Designing a minibinder for DNA endonuclease V

The target is DNA endonuclease V, possibly a single domain of it: MITVKDNYLPEEEFTHLYKMMMSYNVLWESSKIVDDTPENVNRNMQMVHFFYDRHAPVDKTIEILYPVLQKVQPCAMIKCKANLVMGTDRLVEHGMHIDVLDAEDRPYIKTSILYMNTCDGYTAFEDGTKVESVANRFVTFPNGLRHTGTSTTNASFRMVINFNYV

The starting minibinder is: EILDIILYFLNYIDDDDPELNAKIKELKEIAKENKDKEVTEEIIKQLRTAIKKIIKELSSIDSDDEIAEAFKTNAKNLLKRVDKLQ

All structures and changes in binding described here come from prediction, not measurement.

What does Y12V+N77D do to the starting design, the first template? The pair is predicted to be severely damaging. Binder Y12, on helix 1, rests against target H55, while N77, on helix 4, touches target Q73, P74 and C75 and hydrogen-bonds to the P74 backbone. Aspartate cannot donate that bond and valine has less reach, but with no reliable pose for the variant, neither can be singled out.

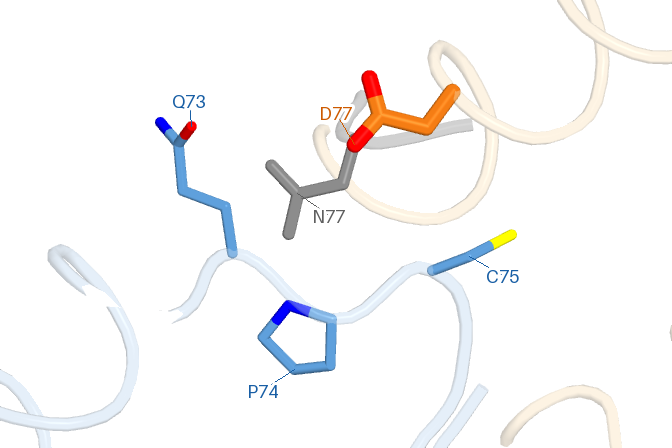
N77D beside target Q73, P74 and C75, with the old side chain gray, the new one orange and target residues blue. Here and below, any dashes link polar atoms that lie close in one sampled model; the text counts only contacts that most of the models share.

How does D4L+D64I fare? It is predicted to be damaging. Binder D4, on helix 1, lies against target Y108, and D64, in a loop, grazes target K60. Swapping both acids for hydrophobic residues may forfeit favorable electrostatics, though the variant's placement is too uncertain to tell.

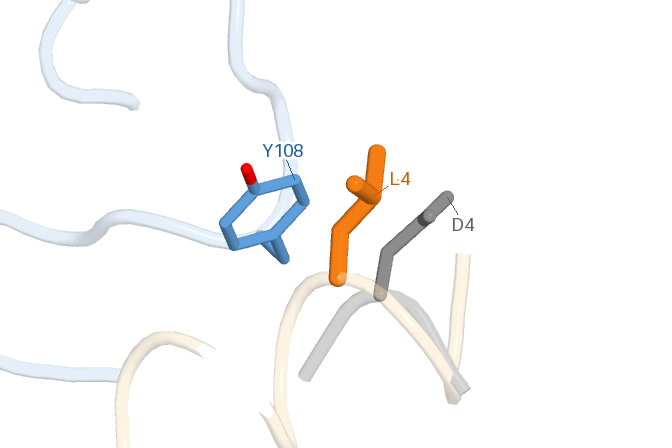
D4L next to target Y108.

What about E1Q+K80P? The predicted effect is strongly damaging. Binder E1, at the chain's tip, only brushes target Y108, as K80 does target Q73. The new pose is unresolved, but proline this far into helix 4 could disrupt backbone hydrogen bonding.

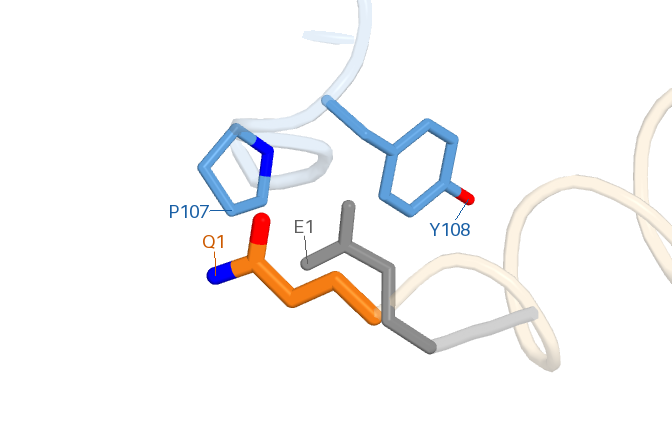
E1Q near target P107 and Y108.

What follows from Y12F+N74D? This too is predicted to be highly damaging, and no dependable complex emerges. Binder position 12 keeps a ring but loses its hydroxyl beside target H55. Binder N74, on helix 4, leans on target C75, where a charge may be costly to bury.

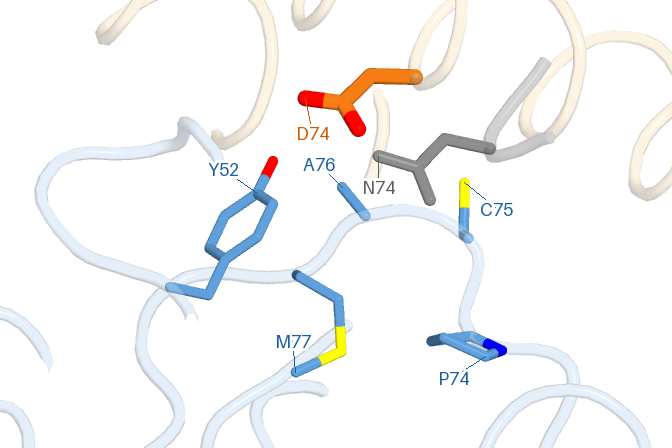
N74D among target Y52, P74, C75, A76 and M77.

How does the template respond to I5K+F71L? The change is predicted to be very damaging. Binder I5, on helix 1, sits against target Y108 and V166, while F71, on helix 4, skims target H55. Lysine plausibly suits that nonpolar patch poorly, although the modelled pose is too doubtful to confirm it.

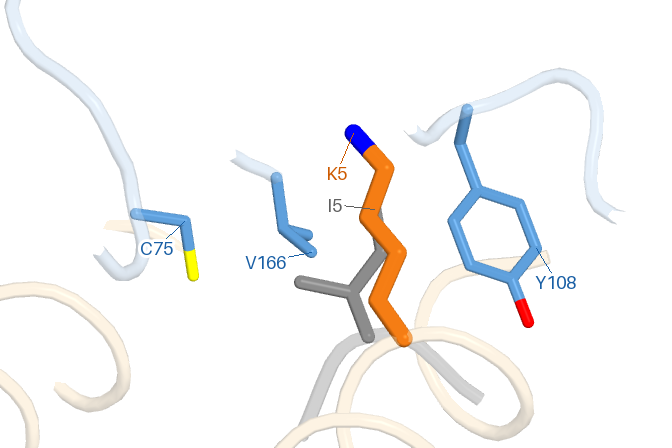
I5K with target C75, Y108 and V166.

And I5R+E66M+I67A? Together they are predicted to be damaging, again without a trustworthy pose. Binder position 5 receives another positive charge. Early in helix 4, E66 lies against target D59 and K60, and I67 lightly meets target A56 and P57. The edits remove an acid and trim a hydrophobic side chain there, and their effects cannot be separated.

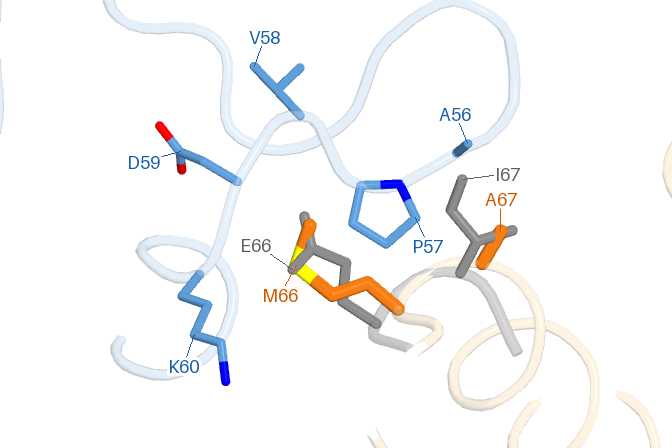
E66M+I67A alongside target A56 through K60.

What happens with E66G+L78N? The combination is predicted to be badly damaging, leaving the binder's position uncertain. Glycine removes the side chain that meets target D59 and K60 and may loosen helix 4. Further along that helix, asparagine makes polar the spot where binder L78 covers target C75.

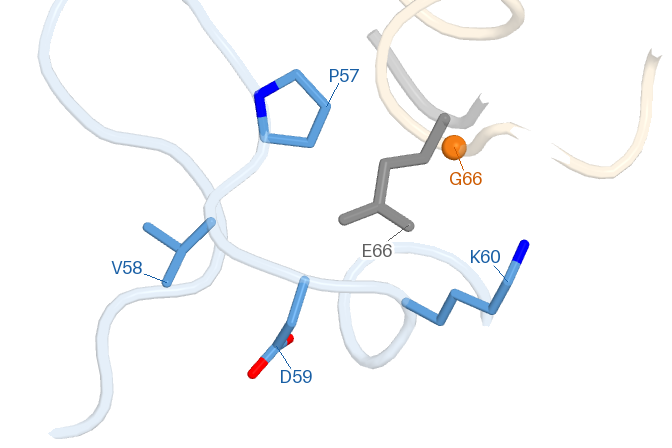
E66G near target P57 through K60, with the variant laid onto the earlier design's pose.

What comes of Y12D+N77R? It is predicted to be severely damaging and yields no credible pose. The binder loses its ring against target H55, and long, charged arginine replaces the asparagine bonded to the target P74 backbone. Both substitutions at binder position 77 fare poorly, but each comes with an edit at 12.

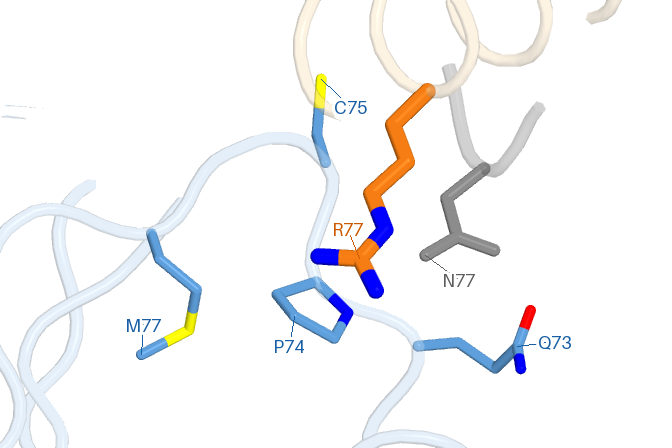
N77R beside target Q73, P74, C75 and M77.

How much does K80E alone matter? It is predicted to be strongly damaging. Binder K80 makes only glancing contact with target Q73, and the variant has no settled pose, so the contacts do not explain a loss this large.

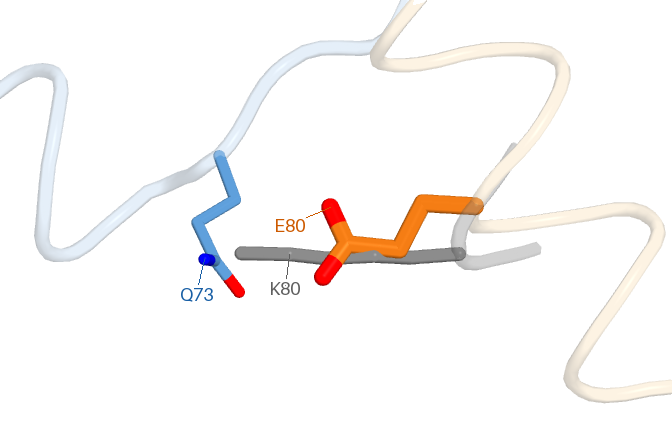
K80E next to target Q73.

What is the effect of D4F+N74D+K80R? The trio is predicted to be highly damaging. Phenylalanine replaces the binder's acid beside target Y108, aspartate again appears where N74 meets target C75, and position 80 stays positive. All three edits fall at positions changed in earlier losses, and without a reliable complex the cause stays open.

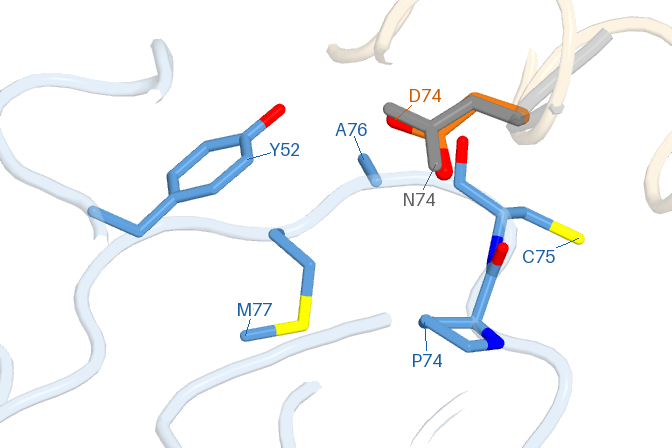
N74D among target Y52 and P74 through M77, with the variant laid onto the earlier design's pose.

Where does Y8F+L78R lead? It is predicted to be very damaging, with no convincing pose. Binder Y8, on helix 1, nestles among target H55, I78, R106, Y108, I109 and V166 and hydrogen-bonds to H55. Phenylalanine cannot make that bond, while arginine puts a charge where binder L78 meets target C75. Either could be responsible.

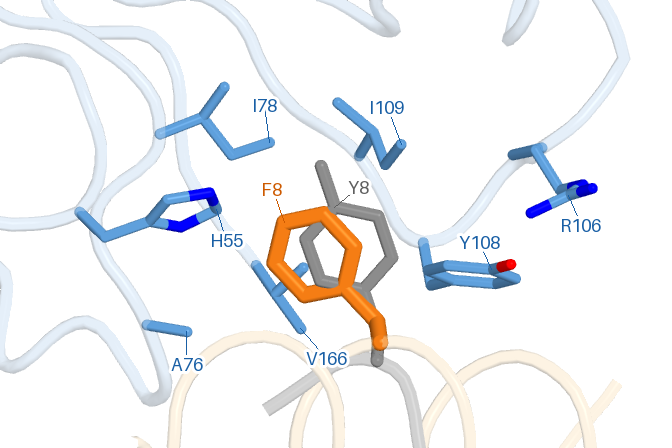
Y8F amid target H55, A76, I78, R106, Y108, I109 and V166.

What does F9I+A70M bring? The pair is predicted to be greatly advantageous and becomes the template. On helix 1, F9 only grazes target C75 and A76, whereas I9 settles against both and target V166. On helix 4, methionine keeps alanine's partners, target Y52 and P57, while offering more nonpolar surface. Better hydrophobic fit is a likely reason, though neither edit is tested alone.

Elsewhere, binder D4 gains a salt bridge to target R106 and a hydrogen bond to target Y108, and binder Y12 bonds to target D102. Binder E66 loses contact with target D59.

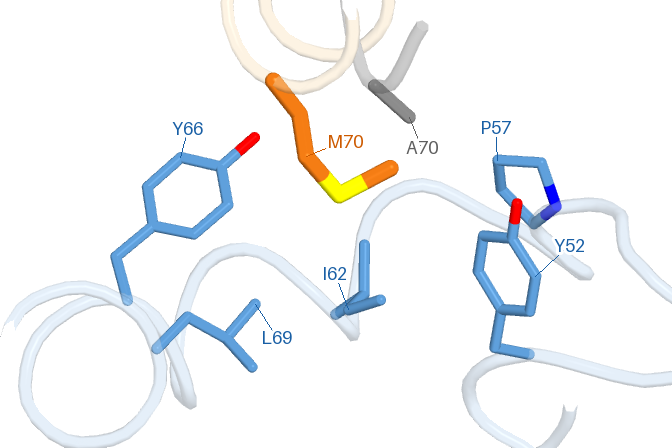
A70M with target Y52, P57, I62, Y66 and L69.

How does Y12H perform on this template? It is predicted to be advantageous and is carried forward. Binder H12 still rests on target H55 but gives up tyrosine's hydrogen bond to target D102, so the contacts do not directly explain the gain. A compact, polar ring may simply fit better beside H55.

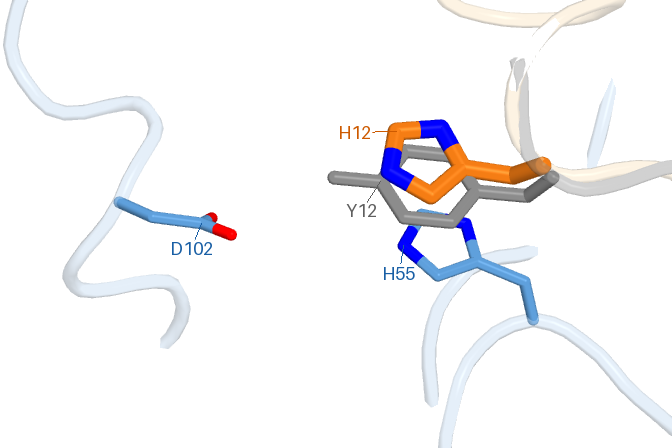
Y12H near target H55 and D102.

What does M70W+F71M do? The predicted result is severely damaging. Binder M70 lies against target Y52, whereas W70 meets target I62, Y66, L69 and M77 instead. Binder position 71 loses its faint contact with target Y52 and P57, and binder E66 and I67 part from target E63 and P57, respectively. The bulky tryptophan may displace the start of helix 4, though F71M could contribute.

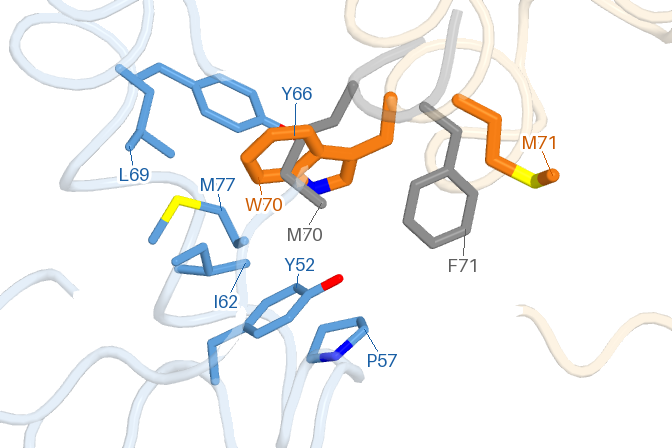
M70W+F71M among target Y52, P57, I62, Y66, L69 and M77.

What about M70L? It is predicted to be tolerated, with essentially no change, so methionine stays. The binder's leucine touches target Y66 in place of Y52. This hydrophobic patch appears to accept either medium-sized side chain.

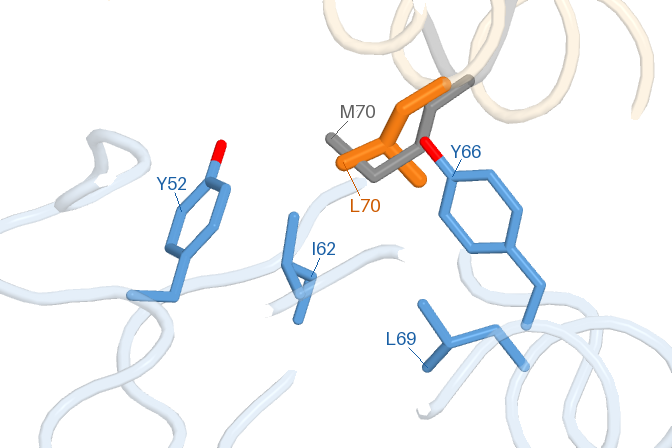
M70L with target Y52, I62, Y66 and L69.

How does E66L+I67P turn out? It is predicted to be advantageous and gives the next template. Binder E66 sits close to the like charge of target E63, while L66 fits against target P57, K60 and I62, probably trading repulsion for nonpolar contact. Proline keeps isoleucine's contact with target P57 and, unlike at binder position 80, falls near the helix's start, where it is more easily accommodated. Binder M70 also picks up target P57, and N74 target A76. The gain belongs to the pair, and removing the acid is no guarantee, given the earlier combinations containing E66M and E66G.

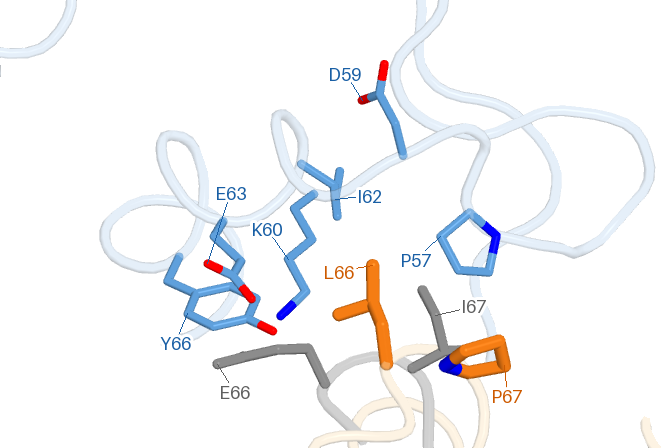
E66L+I67P near target P57, D59, K60, I62, E63 and Y66, with the old binder laid onto the new pose.

What results from D15I+D62A+N74G? The set is predicted to be advantageous and is kept. Binder positions 15 and 62 lie in loops, with no lasting target contact before or after. Binder N74 presses on target C75 and A76, whereas G74 just brushes P74 and C75. No added contact explains the gain; glycine may relieve crowding, or shedding the two acids may help.

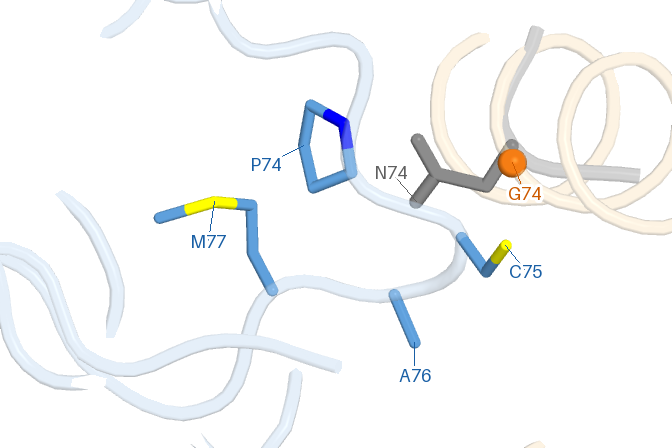
N74G beside target P74, C75, A76 and M77.

The best design overall carries F9I+Y12H+D15I+D62A+E66L+I67P+A70M+N74G. It is predicted to be far better than the start, with a confidently modelled interface: EILDIILYILNHIDIDDPELNAKIKELKEIAKENKDKEVTEEIIKQLRTAIKKIIKELSSIASDDLPAEMFKTGAKNLLKRVDKLQ

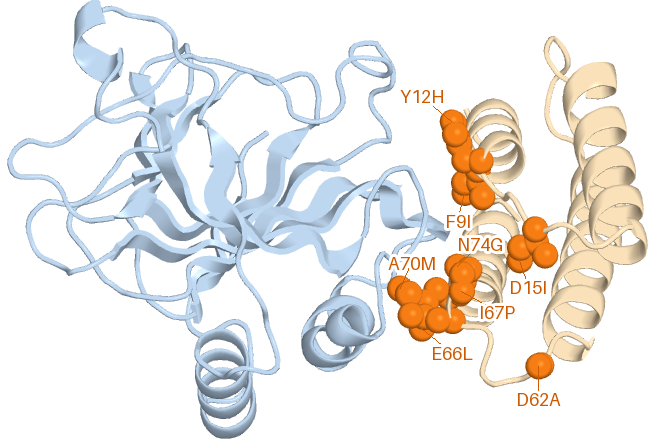
The final complex, with the target pale blue, the binder pale orange and side chains that differ from the start as orange spheres.

For this target, the predictions favor an interface carried by binder helices 1 and 4. On helix 1, they favor an acid at 4 for target R106 and Y108, isoleucine at 5 against Y108, and tyrosine at 8 in the hollow around target I78, I109 and V166. Position 9 suits a branched aliphatic residue against target C75, A76 and V166. Position 12 suits histidine, which hydrogen-bonds to target H55 in the final model.

On helix 4, they favor leucine and proline at 66 and 67 around target P57, and methionine or leucine at 70 in the patch by target Y52 and Y66. The best design has glycine at 74, asparagine at 77 bonding to the target P74 backbone, and L78 and R81 against target C75.

The predictions argue against an acid at binder position 80. More tentatively, since these edits come in combinations, they disfavor removing the acid at 4, positive charge at 5, tryptophan at 70, aspartate at 74, charge at 77, polar residues at 78 and proline deep in helix 4.